# A minibinder against a DUF2380 domain-containing protein

The starting design was a 74-residue minibinder with three helices and a C-terminal tail, set against a DUF2380 domain-containing protein from Methylocystaceae. All structures and binding changes described here are a computational model's predictions, and none was observed experimentally.

Target sequence: MRTSALLAAVLLASSTAAATAGPPKVAAFDFELYDTSTEGDLNGPRADEAQRIAEVTDQIRAFLKAQKLEVVDTAPAKAQVEAQVLRTCGDCPAEIAKSLGADYALMGYVQKVSNLILNINVEIRDVKTGAVVRKGSVDIRGNNHESWRHGASYLMRNQIFKTPLAPAAG

Starting binder sequence: DAILRIIYRDLERMYRVFRRAGDEEGVRYIERIISLFRSGRIREAEELYQEFWVYFYRFQRENGLEDEIFYYDR

In silico complex, binder last:
């Protein structure tokens, strides 16, 4: 009886598997073009800049996937996003991301200061707390595909993901 | 103005990078851009400035400098 009880306890411990959590989920919203330039005031929106906003959004989402994160579909929240200015609403990106079942909310924008000087900005909030956990900004020079691509890559690699987003377990 | 001050500061930093690397084409870009701005040929300077940044990002890739910040301040 004593030896049988020890063997049974070992076998039961071996047969129980803890549920494993999936990868952290990120709601990465569409980037905003924040145009504060005189050139933009005079000439209005540009189709090439609209395309570059879509491209940088896709680049950021691809980067997050490469970090082993699950990038959730933000389409269900489109109306909520369009009713806000994510850059200025405080923690509303976290509230919207909560409705999407995400663990993190990524908000980003490109500020056009002029056709020569821009900056790219990213902020990540923890959905449970609403707190900013990552924030970065990079200046870029020139308003073209290569400047935007390089700046976004640099920002994500060297500022936002200098360390892993999710803490290592234990 | 404030924008031109930033542009001149950045170009001066990059001039040193190109000189150190022995990249004469990079040096010529910078000298021409500065000359155009100083002579009031703003549109020509801006067009050359856009071309220069495409050249510079190629230079960074070719020299393993994509993670280096030599040319702008945050």

The binder's first helix laid Ile3, Ile6 and Ile7 over a nonpolar patch formed by target Leu116 and Ile117, while its Asp10 made a salt bridge with target Arg141. From the third helix, Glu46, Tyr49 and Trp53 covered the Leu116 and Arg141 region, and Gln50 hydrogen-bonded to the adjoining target loops. Farther along, binder Tyr57, Arg61 and the tail met the target helix running from Glu146 to Gln159.

## The third helix and its neighbours

The first design introduced Tyr49Phe, and predicted affinity rose. Binder Tyr49 had rested against target Leu116 and Arg141. Phenylalanine kept that seat and also reached Gly142, while binder Ile7, Tyr71 and Tyr72 gained contact with target Ile117, Ile140 and Tyr154, respectively. The tyrosine hydroxyl had made no hydrogen bond to the target, so removing it may have spared the cost of burying a polar group. Phe49 was carried into the working design.

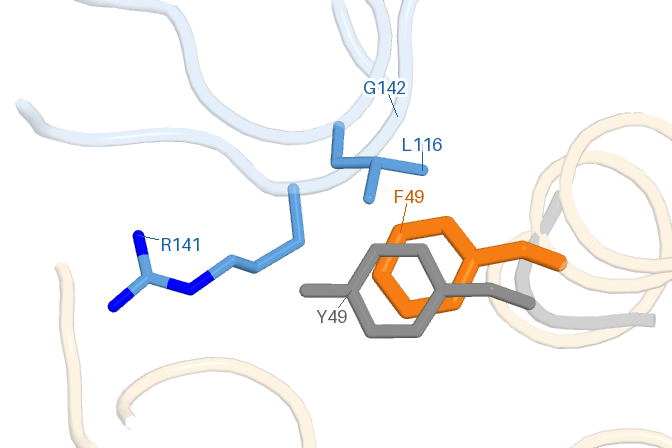
Tyr49Phe beside target Leu116, Arg141 and Gly142, with the old side chain in gray, the new one in orange and target residues in blue. Only one of the repeated predictions is pictured each time, with dashes for its possible hydrogen bonds; the text follows the consensus of the predictions, so the two can differ.

Tyr57Leu was likely a setback for predicted binding. Near the end of the third helix, the binder's tyrosine had lain across target Glu146, Ser147 and His150, and leucine lost Ser147. Binder Trp53 gained a hydrogen bond to the backbone of target Arg141, but Tyr72 in the tail slipped away from target Val138, Asp139 and Tyr154. A broad ring probably covered this helical surface better than a short, branched side chain. Tyr57 stayed.

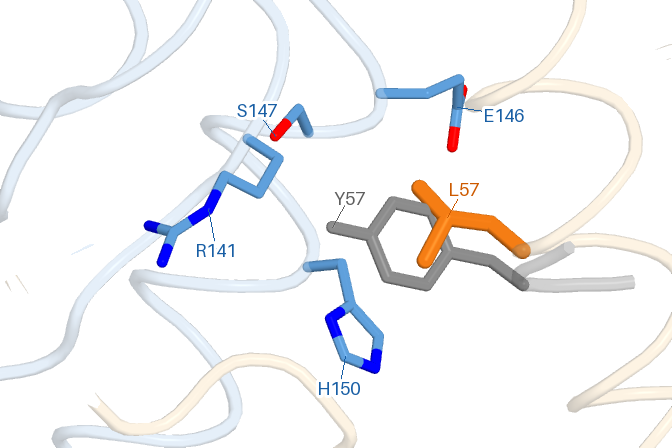
Tyr57Leu with target Arg141, Glu146, Ser147 and His150.

For Asp10Gln, the predicted affinity showed a steep decline from the working design. The edit turned the first helix's salt bridge with target Arg141 into a neutral hydrogen bond. Binder Glu66 also lost its backbone hydrogen bond to target His150, and Gln50 and Tyr71 lost some packing. The negative charge seemed to matter, plausibly because it offset an arginine closely flanked by nonpolar binder side chains. The aspartate was retained.

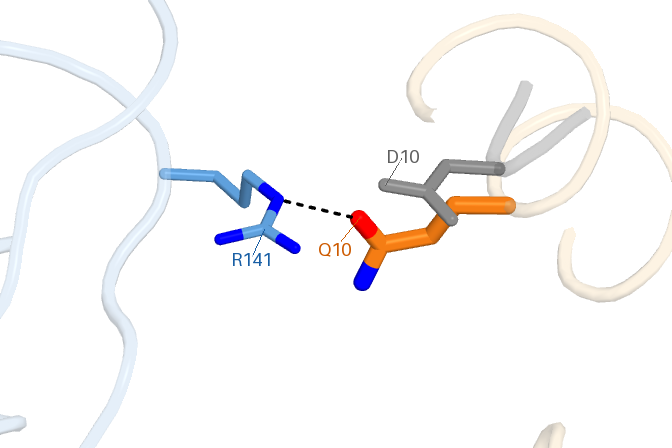
Asp10Gln beside target Arg141.

The next edit was Phe37Tyr, and the modelled hold on the target became much looser. Binder Phe37 reached from the second helix to target Leu116, which the tyrosine only grazed. Binder Glu46 also left Leu116 and Phe49 left Arg141 and Gly142, although Trp53 gained a hydrogen bond to the Arg141 backbone. The added hydroxyl may have crowded a snug, nonpolar corner and displaced its neighbours. The working design kept Phe37.

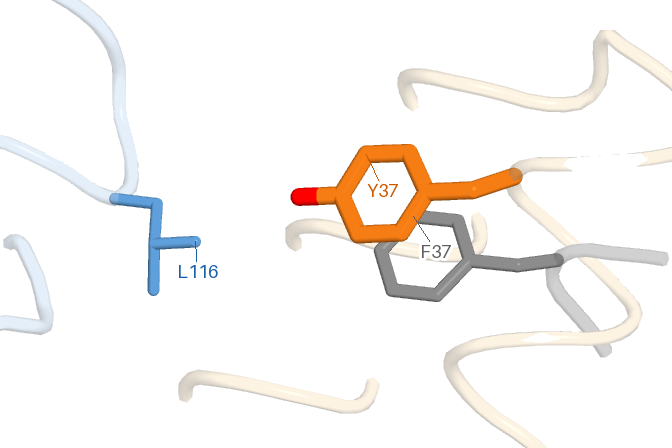
Phe37Tyr beside target Leu116.

Gln50Tyr can be thought of as a major downgrade to predicted binding. In the middle of the third helix, binder Gln50 had hydrogen-bonded to the backbones of target Asn115 and Asn143 and to Asn144, while nestling against Gly142 and Asn143. Tyrosine merely leaned on Asn144. A glutamine amide can donate and accept hydrogen bonds at the tip of a slim, flexible chain, which probably let it link target loops that a bulky ring could not. Gln50 remained.

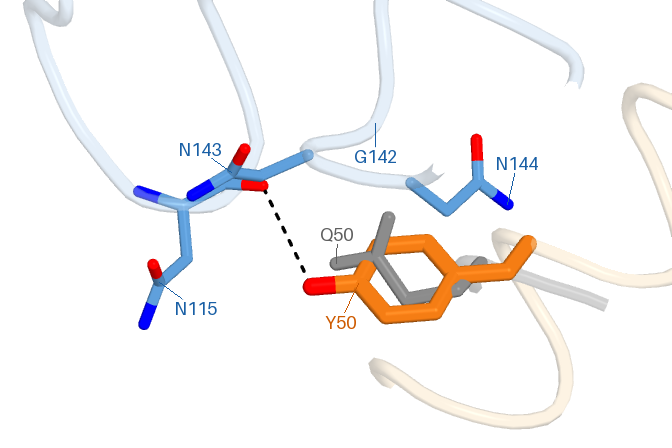
Gln50Tyr with target Asn115, Gly142, Asn143 and Asn144.

Frankly, the Glu46Lys design looked like a large step backward in the predictions. Binder Glu46, early in the third helix, had lain against target Leu116. With lysine there, the model could not place the binder with confidence, so no new contacts could be read. Reversing the charge may have upset the electrostatics within the binder or near target Arg141, but that remained conjecture. The edit was dropped.

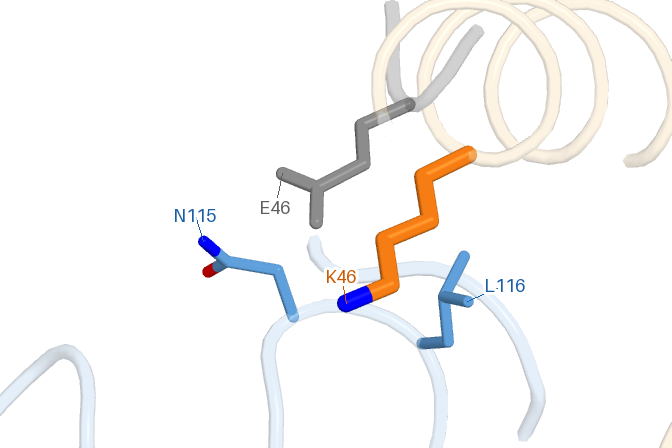
Glu46Lys with target Asn115 and Leu116.

## The tail and the surface around Arg141

With Tyr72Leu, the binder's predicted affinity fell. In the working design, this tail tyrosine sat between a target strand (Val138 to Ile140) and the target helix (His150, Gly151 and Tyr154), hydrogen-bonding to His150 and the Gly151 backbone. Leucine did no more than brush Asp139, and neighbouring binder Asp73 lost its hydrogen bonds to target Tyr154 and Gln159. The ring and hydroxyl together appeared to anchor the tail, so Tyr72 was kept.

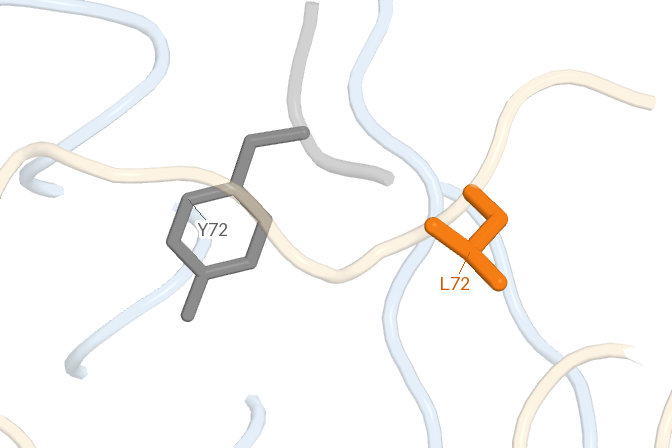
Tyr72Leu, with the old binder laid onto the new pose and no target residue close enough to be drawn.

Trp53Ile was likely an improvement in computed binding. Both side chains extended from the binder's third helix onto target Arg141. Binder Asp73 gained packing and a backbone hydrogen bond with target Asp139, at the price of bringing like charges together, while Tyr72 lost contact with target Val138, Asp139 and Tyr154. These mixed shifts did not clearly explain the gain, though a compact nonpolar side chain seemed sufficient to cover the arginine. Ile53 joined Phe49 in the working design.

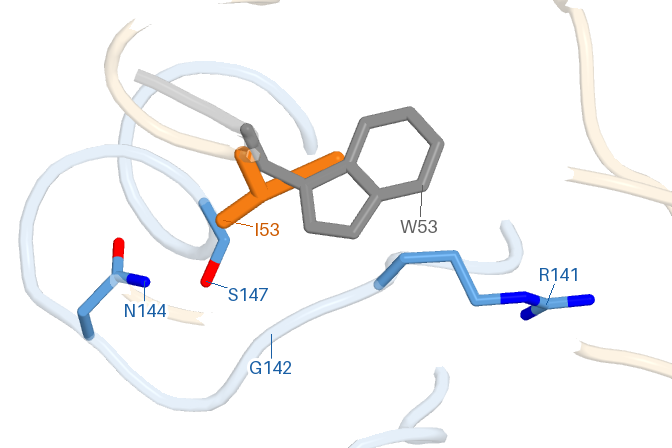
Trp53Ile with target Arg141, Gly142, Asn144 and Ser147.

For Phe70Tyr, predicted affinity showed no real departure from the working design. Neither side chain at this tail position made lasting contact with the target, so the hydroxyl presumably had little to help or hinder. Binder Phe49 lost its contact with target Gly142, at no evident cost. Phe70 was left in place.

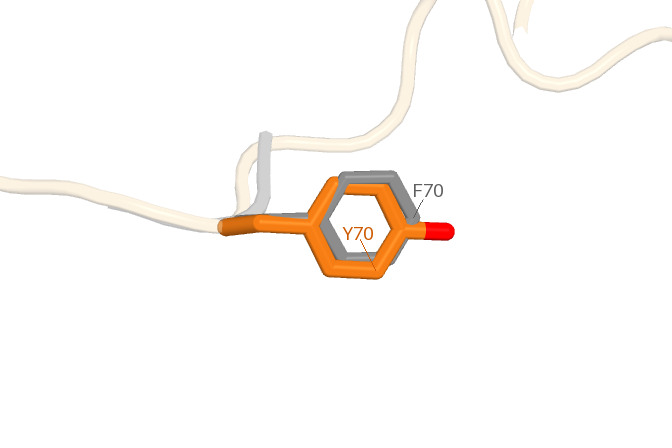
Phe70Tyr, with no target residue close enough to be drawn.

## Around Leu116 and Ile117

Ile3Val left the modelled hold neither tighter nor looser. Near the start of the binder's first helix, isoleucine had touched target Ile117, and valine kept that contact while adding Ser114. This edge of the patch apparently accepted either branched nonpolar residue. The working design retained Ile3.

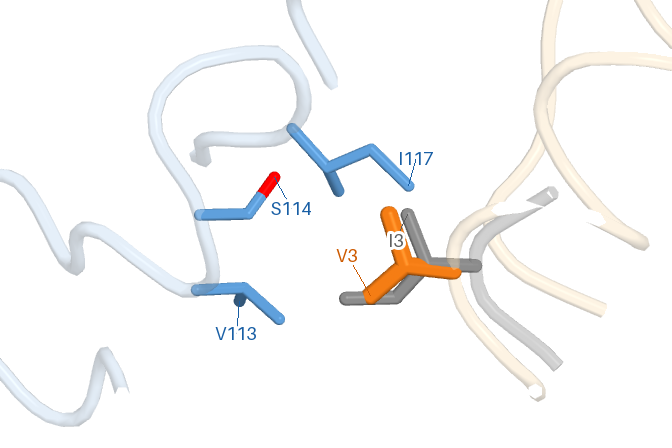
Ile3Val with target Val113, Ser114 and Ile117.

Glu46Leu amounted to a severe downgrade in predicted binding. Leucine might seem a natural partner for target Leu116, yet it scarcely reached the residue that binder Glu46 had contacted. Binder Ile7 lost target Ile117, and both Phe49 and Gln50 lost Gly142. New contacts in the tail, including a salt bridge from binder Glu66 to target Arg149, did not compensate. Since lysine had also fared badly, the acidic group itself probably mattered, though its contacts with the target did not show why. Glu46 stayed.

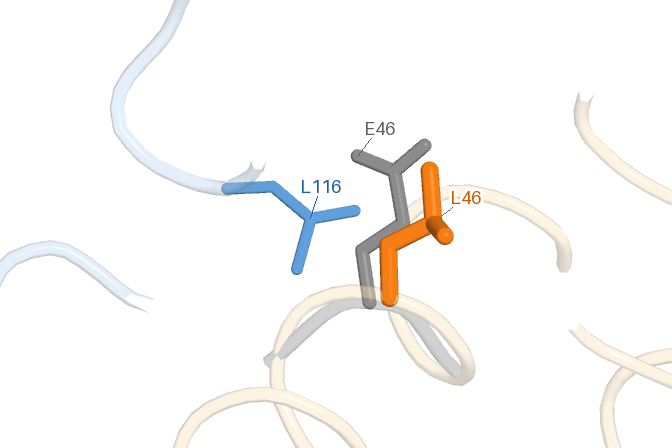
Glu46Leu beside target Leu116, with the old binder laid onto the new pose.

The Phe49His design honestly looked like a big step backward in computed affinity. Binder Phe49 had spanned target Leu116, Arg141 and Gly142, whereas histidine kept only Leu116. Binder Tyr71 also came away from target Asp139. A ring alone was apparently not enough, as the smaller, polar imidazole covered less of the site and made no hydrogen bond to the target in return. The edit was set aside.

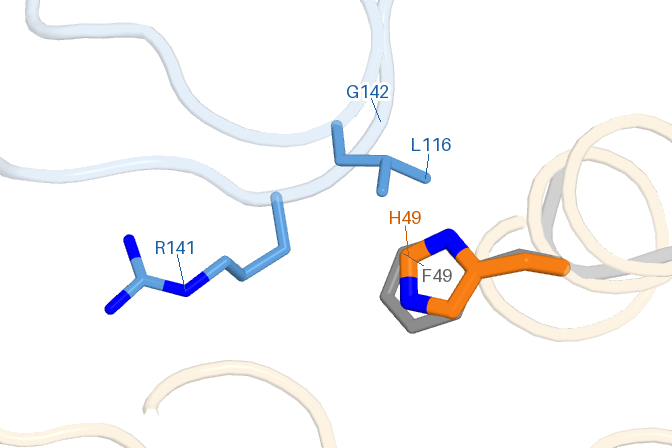
Phe49His with target Leu116, Arg141 and Gly142.

Through Phe49Gln, the binder's expected affinity dropped. Glutamine stayed against target Leu116 and traded phenylalanine's packing with Arg141 and Gly142 for a hydrogen bond to the Arg141 backbone. Binder Glu66 lost its backbone hydrogen bond to target His150. The new bond may explain why glutamine cost less than histidine, but the comparison with tyrosine, histidine and glutamine pointed to a preference for a wholly nonpolar ring. Phe49 was kept.

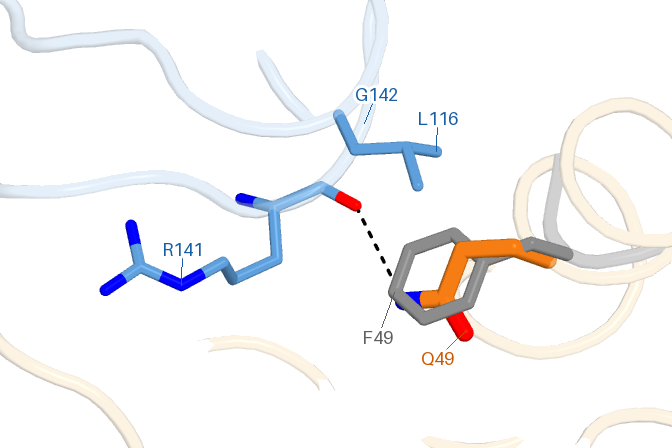
Phe49Gln with target Leu116, Arg141 and Gly142.

Ile7Val was likely a gain for predicted binding. Valine preserved the first helix's contacts with target Leu116 and Ile117. Binder Ile3 now reached target Val113 and Ser114, and Asp67 reached Tyr154, while Ile69, Tyr71 and Asp73 each gave up some contact. Trimming the side chain may have let the helix settle closer to the target loop, although the contacts left the cause uncertain. Val7 entered the working design.

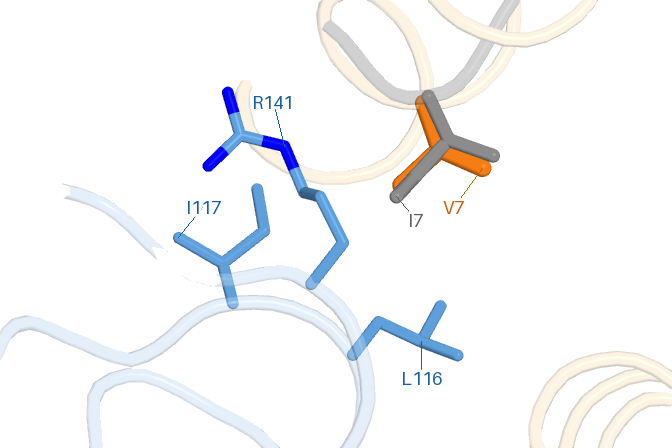
Ile7Val with target Leu116, Ile117 and Arg141.

## The groove beside His150

For Tyr72Ile, predicted affinity declined sharply from the working design. Binder Tyr72 had been lodged among target Val138, Ile140, His150, Gly151 and Tyr154, with hydrogen bonds to His150 and the Gly151 backbone. Isoleucine only skimmed Asp139 and Ile140, and binder Asp73 lost its hydrogen bond to target Gln159. Like leucine, it lacked both the reach and the hydroxyl of tyrosine, and these designs could not separate the two effects. Tyr72 was retained.

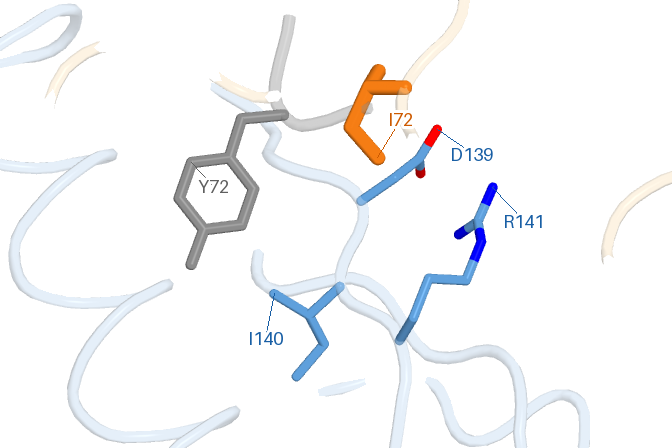
Tyr72Ile with target Asp139, Ile140 and Arg141, the old binder laid onto the new pose.

## What the target asks of a binder

The best design overall combined Tyr49Phe, Trp53Ile and Ile7Val. It was predicted to bind far better than the starting design, with a confidently modelled interface.

Final binder sequence: DAILRIVYRDLERMYRVFRRAGDEEGVRYIERIISLFRSGRIREAEELFQEFIVYFYRFQRENGLEDEIFYYDR

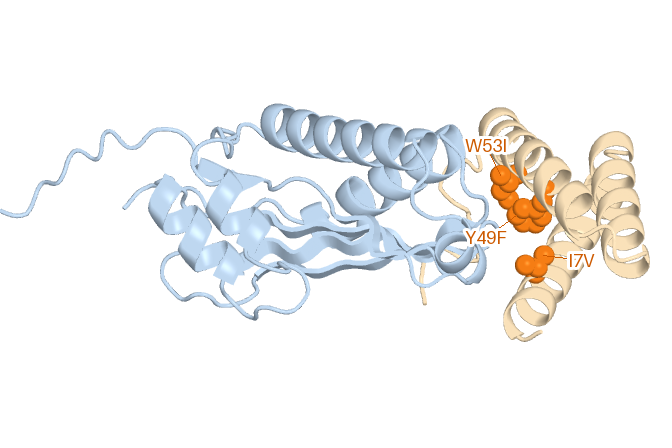
The final complex, with the target in pale blue, the binder in pale orange and the side chains that differ from the start as orange spheres.

Around target Leu116, Ile117 and Arg141, the predictions favored close-fitting nonpolar side chains on the binder: phenylalanine at 37 and 49, valine at 7, isoleucine at 53, and either isoleucine or valine at 3. More bulk was not better at 7 or 53, and polar groups on or in place of the rings at 37 and 49 were disfavored.

The predictions also favored specific polar partners. Binder Asp10 supplied a negative charge for target Arg141, Gln50 linked the loops at target Asn115 and Asn143, and Glu46 was preferred to both a basic and a nonpolar replacement. Along the target helix, tyrosine was favored at binder positions 57 and 72, the latter filling the groove beside His150 and Gly151, while position 70 accepted either aromatic residue tried. The edits to avoid, on these predictions, were those that removed the acids at 10 and 46, put a bulky ring at 50, or exchanged the tyrosines at 57 and 72 for short aliphatic side chains.